# Fitting a nanobody to a DUF4911 protein

A phenylalanine projects from a helix at the center of this binding site, where several side chains of the starting nanobody meet its ring. The target is a DUF4911 domain-containing protein from a Deltaproteobacteria bacterium. Every structure and binding effect described here is computed, not measured.

Target sequence: MESTVQYYRVDRRQIGFLKFILEACDGIVTMSTVDAGLGLISLKIPPGCEGEVTGIMKDLQKDIFMEPFDFRSCCPNI

Starting nanobody: QVQLQESGGGLVQAGGSLRLSCTYSGQIASSAVVGWFRQAPGKERETVATIRWSSGSTQYADAVKGRFTISRDNAKDTVYLEMNSLKPEDTAVYYCASIRYMGYGRLELNWGQGTQVTVSS

The predicted pose of the binder on its target:
Amino acid sequence: MESTVQYYRVDRRQIGFLKFILEACDGIVTMSTVDAGLGLISLKIPPGCEGEVTGIMKDLQKDIFMEPFDFRSCCPNI
Amino acid sequence: QVQLQESGGGLVQAGGSLRLSCTYSGQIASSAVVGWFRQAPGKERETVATIRWSSGSTQYADAVKGRFTISRDNAKDTVYLEMNSLKPEDTAVYYCASIRYMGYGRLELNWGQGTQVTVSS
Repeated sequence: MESTVQYYRVDRRQIGFLKFILEACDGIVTMSTVDAGLGLISLKIPPGCEGEVTGIMKDLQKDIFMEPFDFRSCCPNI
Repeated sequence: QVQLQESGGGLVQAGGSLRLSCTYSGQIASSAVVGWFRQAPGKERETVATIRWSSGSTQYADAVKGRFTISRDNAKDTVYLEMNSLKPEDTAVYYCASIRYMGYGRLELNWGQGTQVTVSS
């Protein structure tokens, strides 16, 4: 059982705020900025934490523009 | 419920220094992160500095690195933002906030009321 990585495209002006929020959740998710100009972030999620993290992100989507990002639809060979 | 109150704002000349205080009531959980944020008129609120409550580890926005320092004094229930080498672009309302993960997909975010900092050229 391995960690999963999820990608999101977010409002790039909100990356700092998202980092602040998710730093409080570092036991169940780690955020990294993949490309600040494109608003692209990654979430590394330990096994068994995926449902909890999905719930957090859905709540944040109500206030912060973000959408899941699939490299296959934009950037092949993921 | 944590309540936060900022103070120490004011008018200062460019190149000057100012120390903001964020006094909190209630207990900040060891898992929390506390931060300073700022918002200039017509601009988005931005992160200035954060401190992780458990470790004391800090992070800073690039625009303030080397000039600003976040710290805490648990005996006084206060988080500080020490601002040096102030520039007119640092003019903003400064807010402190705390956030913690409550488990089960829930977050607790608390904001202060804000304190005005004005840096004249």

Numbering runs sequentially along each chain, without an antibody scheme. The central ring is the target's Phe20, met by the binder's Val33, Phe37, Thr50 and Ile99. Nearby, binder Phe37 and Trp111 rest against target Phe17, and binder Arg52 pairs with target Glu23 and Asp26. From the third binding loop, CDR3, Tyr101 reaches target Cys25, Ile28, Glu52 and Ile56.

Each round mutates the incumbent, the best binder so far, and is judged against it.

## Round 1: tryptophan in place of Val34, lysine in place of Arg52

This double variant's affinity is estimated to be higher than the starting design's. Position 34 only grazes target Phe20 with either side chain. Lys52 keeps arginine's hydrogen bond to the backbone of target Glu23 and its salt bridge to Asp26, but gives up the packing and salt bridge with Glu23. These contacts do not explain the gain, and this round cannot credit either mutation alone. Both carry forward.

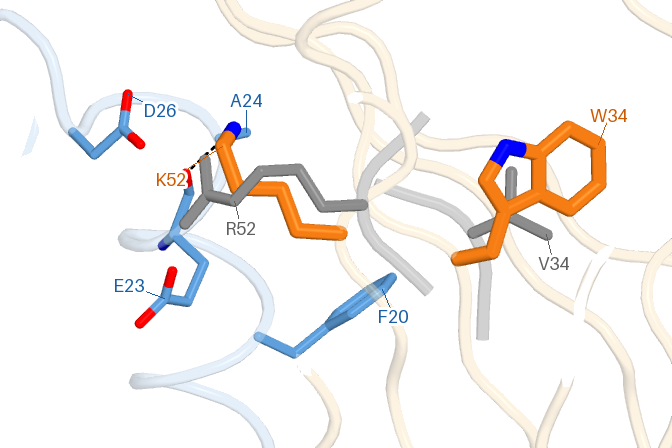
Lysine in place of Arg52 and tryptophan in place of Val34 (old side chains gray, new orange), with target Phe20, Glu23 and Asp26 in blue. Only one of the repeated predictions is pictured each time, with dashes for its possible hydrogen bonds; the text counts only contacts that most of the models share.

## Round 2: phenylalanine in place of Gly35

In this binder, the mutation is predicted to reduce binding sharply. Gly35 lies just within reach of target Phe20, and with phenylalanine there, no reliable binding arrangement emerges. Glycine has no side chain, so it probably leaves room that the target's ring needs.

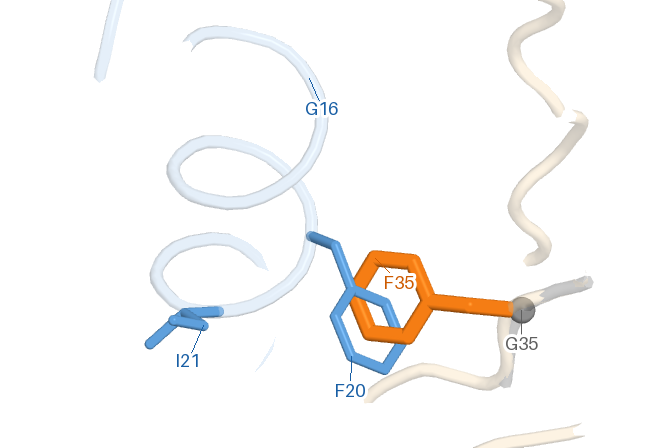
Phenylalanine in place of Gly35, overlaid on the earlier pose near target Gly16, Phe20 and Ile21.

## Round 3: valine in place of Ile99

Valine here is predicted to benefit binding relative to the incumbent. Though one carbon smaller, it touches the same target residues, Phe20, Ile21 and Ala24, and binder Leu109 gains contact with target Ile21. The trimmed side chain may let CDR3 settle more closely against the helix. Val99 joins the incumbent.

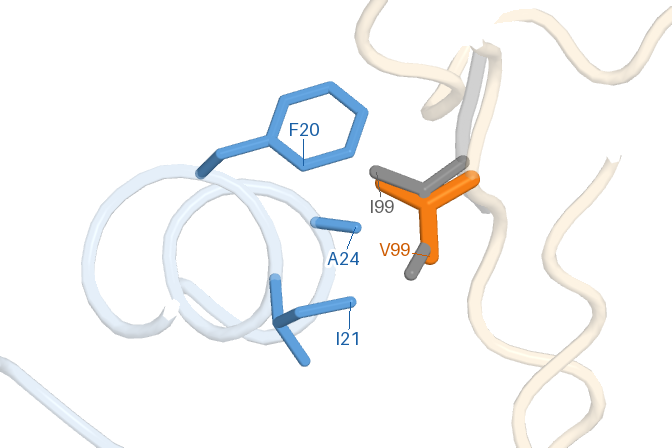
Valine in place of Ile99, beside target Phe20, Ile21 and Ala24.

## Round 4: tryptophan in place of Ser31, leucine in place of Thr50

The paired change badly hurts modelled binding. Ser31 skims target Ala24, whereas Trp31 finds no lasting partner. Leu50 adds target Phe17 to threonine's contact with Phe20, but the nanobody shifts: its Val33 leaves target Glu23 and Ala24, and its Phe37 leaves target Phe20. Added bulk may displace the binder, although neither mutation is tested alone.

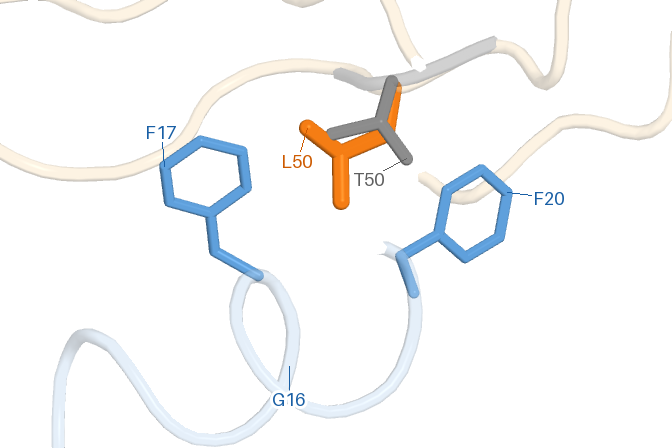
Leucine in place of Thr50 near target Phe17 and Phe20, with the old binder overlaid on the new pose.

## Round 5: phenylalanine in place of Val33, glycine in place of Ser98

This variant's estimated affinity is far below the incumbent's. Val33 nestles against target Phe20, Glu23 and Ala24, while Ser98 only brushes Phe20. The variant cannot be placed with confidence. A ring might crowd the helix, or glycine might loosen the base of CDR3.

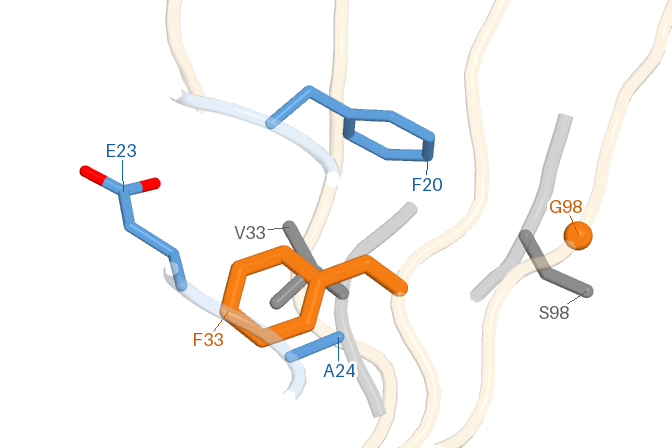
Phenylalanine in place of Val33 and glycine in place of Ser98, with target Phe20, Glu23 and Ala24.

## Round 6: alanine in place of Tyr101

In this binder, alanine is expected to reduce binding. Tyrosine covers target Cys25, Ile28 and Ile56 and hydrogen bonds to Glu52, while alanine scarcely reaches Ala24 and Cys25. The backbone of binder Gly105 picks up a hydrogen bond to target Glu52, but this apparently cannot replace a ring lying on a hydrophobic patch.

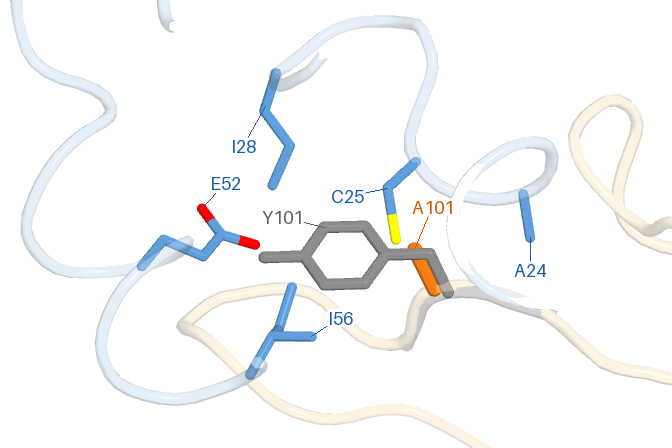
Alanine in place of Tyr101, with target Cys25, Ile28, Glu52 and Ile56.

## Round 7: tyrosine in place of Trp34, tryptophan in place of Leu109

Relative to the incumbent, this pair is predicted to be detrimental. Tyr34 loses the faint contact with target Phe20. Leu109 spans target Phe17, Phe20 and Ile21, whereas Trp109 keeps only Phe17 and hydrogen bonds to target Asp59. The nanobody moves, and its Val33 and Phe37 lose the same contacts as in round 4. New polar bonds seem a poor trade for that central packing.

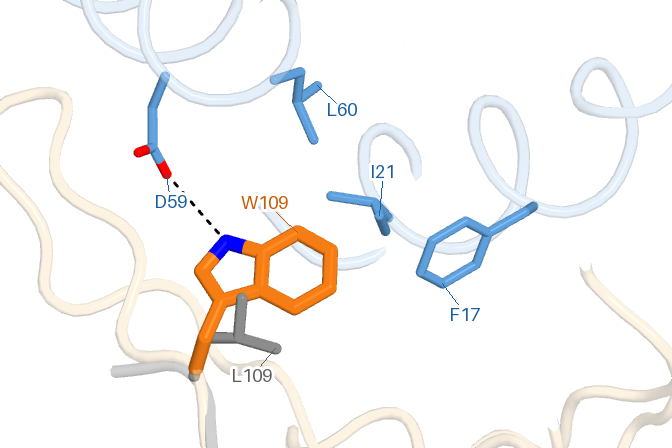
Tryptophan in place of Leu109 near target Phe17, Ile21 and Asp59, with the old binder overlaid on the new pose.

## Round 8: serine in place of Tyr104

The change is computed to be roughly neutral for binding. Position 104 hydrogen bonds to target Glu52 through its backbone, which serine supplies just as tyrosine does. That probably explains why the ring is dispensable. The incumbent retains Tyr104.

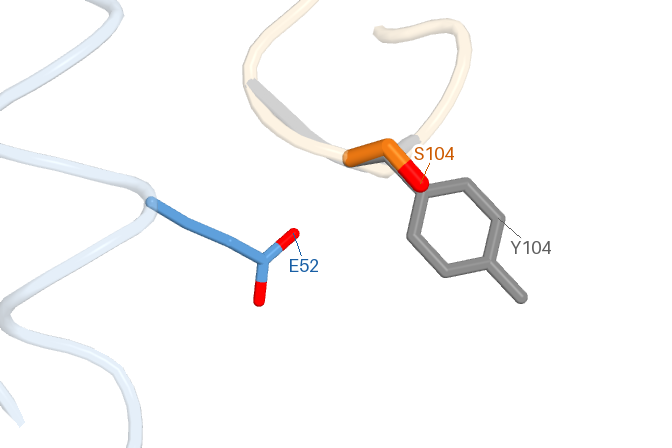
Serine in place of Tyr104, beside target Glu52.

## Round 9: tyrosine in place of Val33, asparagine in place of Gly35

The variant's affinity is estimated to be much lower than the incumbent's. Both original residues border target Phe20, and enlarging them together leaves no trustworthy model of the complex. Crowding would fit rounds 2 and 5, but either mutation could be responsible.

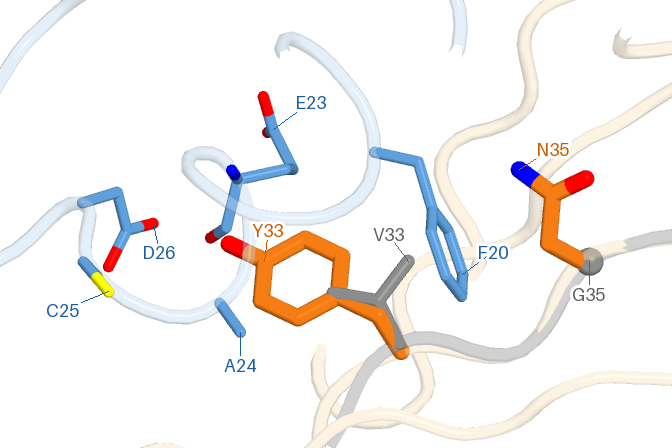
Tyrosine in place of Val33 and asparagine in place of Gly35, overlaid on the earlier pose near target Phe20, Glu23 and Ala24.

## Round 10: valine in place of Trp34

In this binder, restoring valine boosts predicted binding. Both residues make only glancing contact with target Phe20, and binder Leu109 loses its contact with target Ile21, so the interface offers no clear explanation. The result suggests that lysine supplied the gain in round 1, though position 99 has changed since. The incumbent now carries Val34, Lys52 and Val99.

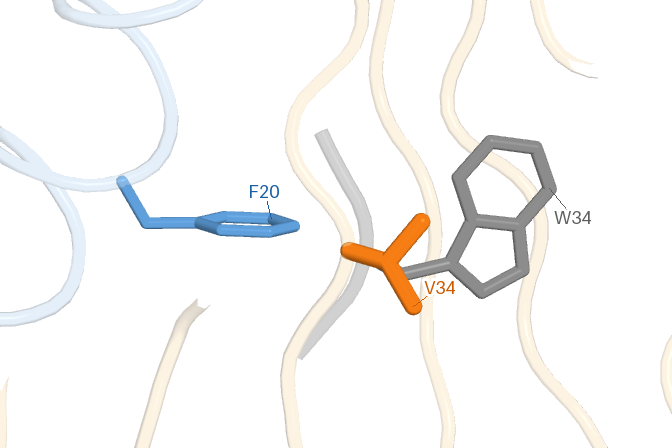
Valine in place of Trp34, near target Phe20.

## Round 11: valine in place of Ala97

This change is predicted to hurt binding severely. Valine rests against target Phe20 as alanine does, but binder Leu109 loses its hold on that ring. Two extra methyl groups may be enough to disturb a tightly filled pocket.

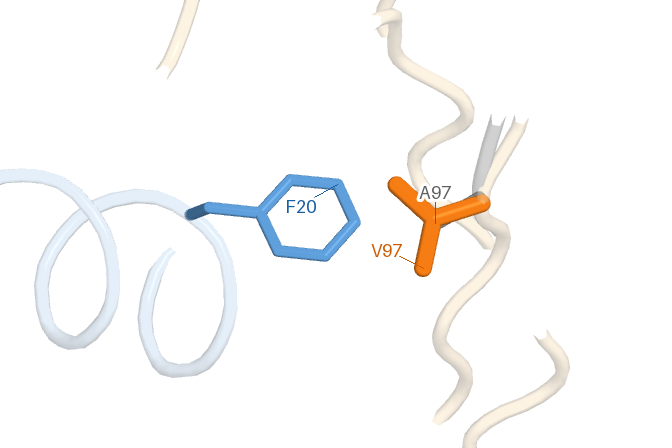
Valine in place of Ala97, beside target Phe20.

## Round 12: isoleucine in place of Val33, tyrosine in place of Gly103

Together these mutations greatly weaken modelled binding. Ile33 keeps valine's contacts with target Phe20, Glu23 and Ala24, and position 103 remains at the fringe of target Glu52. Some contacts appear elsewhere, but binder Lys52 loses its hydrogen bond to the target backbone, and binder Thr47 and Gln59 lose packing against target Gly16 and Lys19, respectively. Isoleucine may nudge its neighbors, though the tyrosine cannot be ruled out.

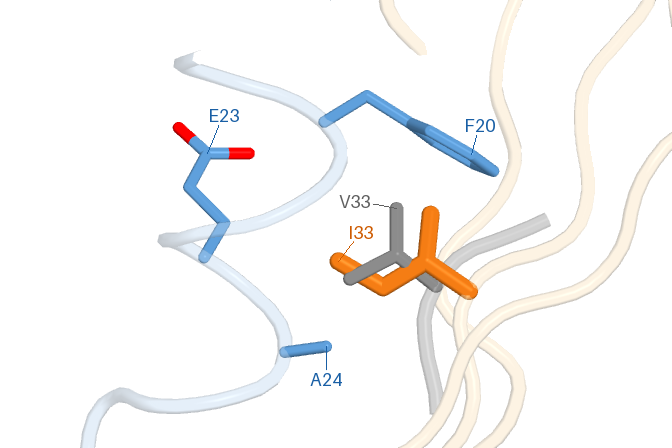
Isoleucine in place of Val33, with target Phe20, Glu23 and Ala24.

## Round 13: phenylalanine in place of Ala97

Estimated affinity falls far below the incumbent's. Alanine's methyl group sits directly against target Phe20, and with a whole ring there the binder finds no convincing placement. Taken with round 11, this suggests that the position has little room to spare, however hydrophobic the replacement.

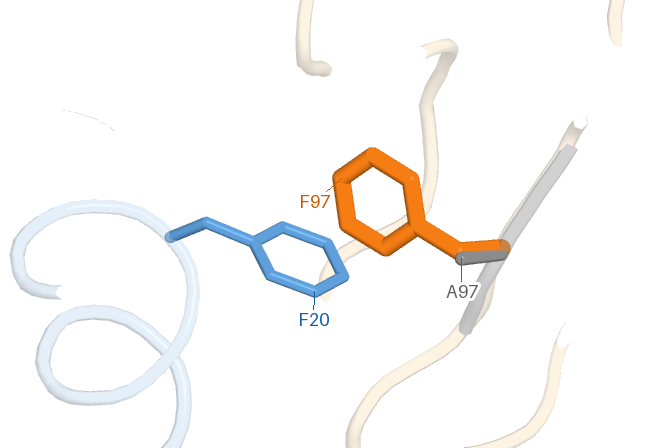
Phenylalanine in place of Ala97, overlaid on the earlier pose beside target Phe20.

## Round 14: lysine in place of Val33

In this binder, lysine is computed to reduce binding. It preserves contact with target Phe20, Glu23 and Ala24 and adds a salt bridge to Glu23. However, binder Lys52 loses its bond to the target backbone, and binder Leu109 comes off target Phe20. A flexible chain may fit here more easily than a ring, yet the new charge pair apparently does not repay the disruption.

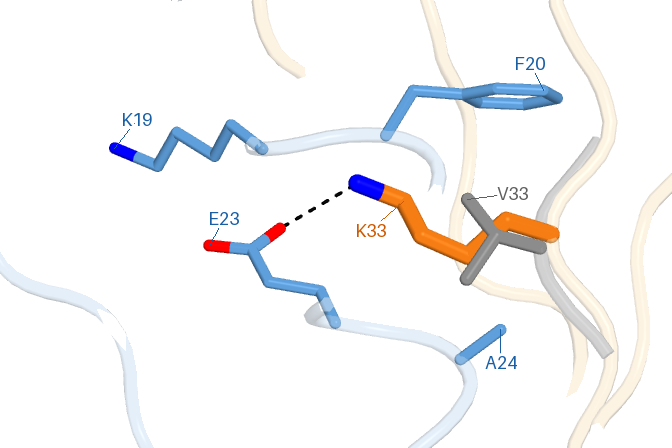
Lysine in place of Val33, with target Lys19, Phe20, Glu23 and Ala24.

## Round 15: tryptophan in place of Lys52, phenylalanine in place of Ala97

This pair is expected to be highly detrimental to binding. No dependable complex emerges. Tryptophan cannot reproduce lysine's salt bridge to target Asp26, but phenylalanine at 97, beside target Phe20, is already very damaging alone. The round therefore says little about position 52.

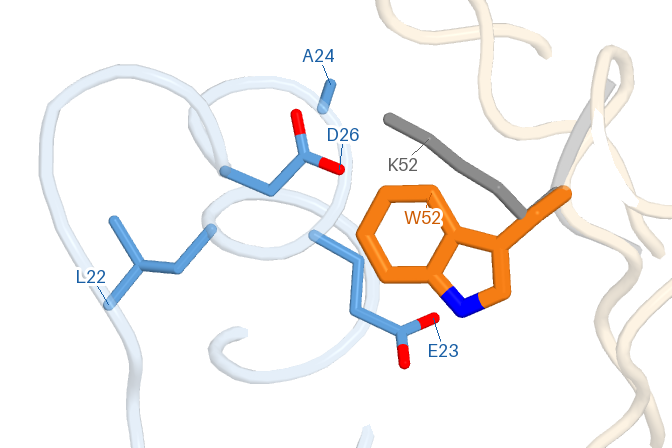
Tryptophan in place of Lys52, overlaid on the earlier pose near target Glu23 and Asp26.

## Round 16: phenylalanine in place of Val33

The mutation hurts predicted binding greatly. Valine's fit against target Phe20, Glu23 and Ala24 gives way to an uncertain placement of the whole binder. This isolates half of round 5: the ring is sufficient for a large loss without glycine at 98, probably because it crowds the helix.

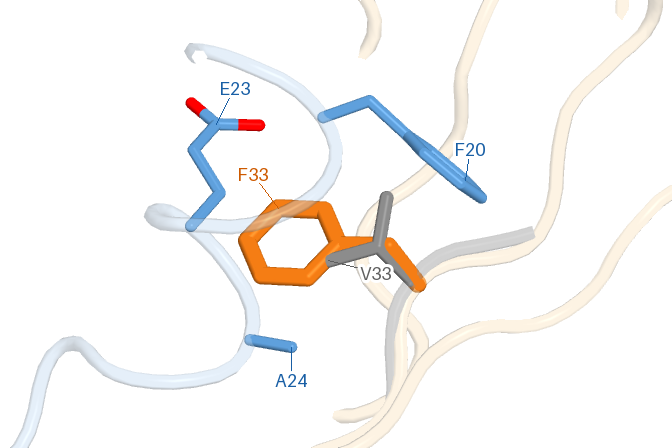
Phenylalanine in place of Val33, overlaid on the earlier pose near target Phe20, Glu23 and Ala24.

## Round 17: asparagine in place of Tyr104

This variant's affinity is estimated to be close to the incumbent's. The backbone hydrogen bond to target Glu52 persists, as it does with serine, which again suggests that the side chain contributes little. Tyr104 stays.

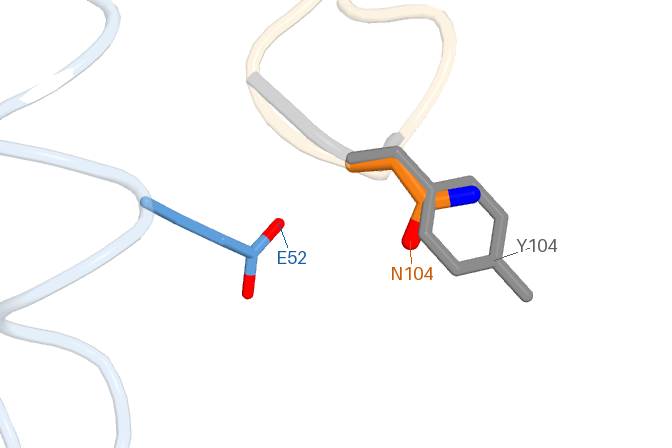
Asparagine in place of Tyr104, beside target Glu52.

## The best design

The overall best is the incumbent from round 10, which differs from the start by lysine in place of Arg52 and valine in place of Ile99. Its predicted binding is far better than the starting nanobody's, and its interface is modelled with confidence.

Final sequence: QVQLQESGGGLVQAGGSLRLSCTYSGQIASSAVVGWFRQAPGKERETVATIKWSSGSTQYADAVKGRFTISRDNAKDTVYLEMNSLKPEDTAVYYCASVRYMGYGRLELNWGQGTQVTVSS

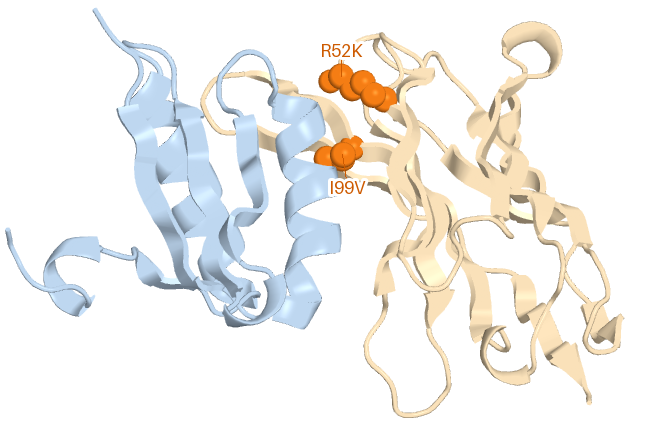
The final complex, with the target pale blue, the binder pale orange, and the changed side chains, Lys52 and Val99, as orange spheres.

## What this target wants from a binder

The predictions favor a close-fitting pocket for target Phe20, lined by small binder residues: valine at 33 and 99, glycine at 35, threonine at 50 and alanine at 97. Around them, binder Phe37, Leu107, Leu109 and Trp111 supply larger hydrophobic surfaces for the patch formed by target Phe17, Phe20 and Ile21.

At the edges, they favor tyrosine at 101, whose ring suits target Cys25, Ile28 and Ile56 and whose hydroxyl suits Glu52. They also appear to favor lysine at binder position 52, facing target Asp26 and the Glu23 backbone. Position 104 works through its backbone and accepts tyrosine, serine or asparagine.

What they disfavor most is added bulk around target Phe20. Every variant that enlarges binder position 33, 35, 50, 97 or 109 has weaker predicted binding, although 50 and 109 are tested only alongside other mutations. Avoid buying a new salt bridge or hydrogen bond at the expense of the fit around that ring.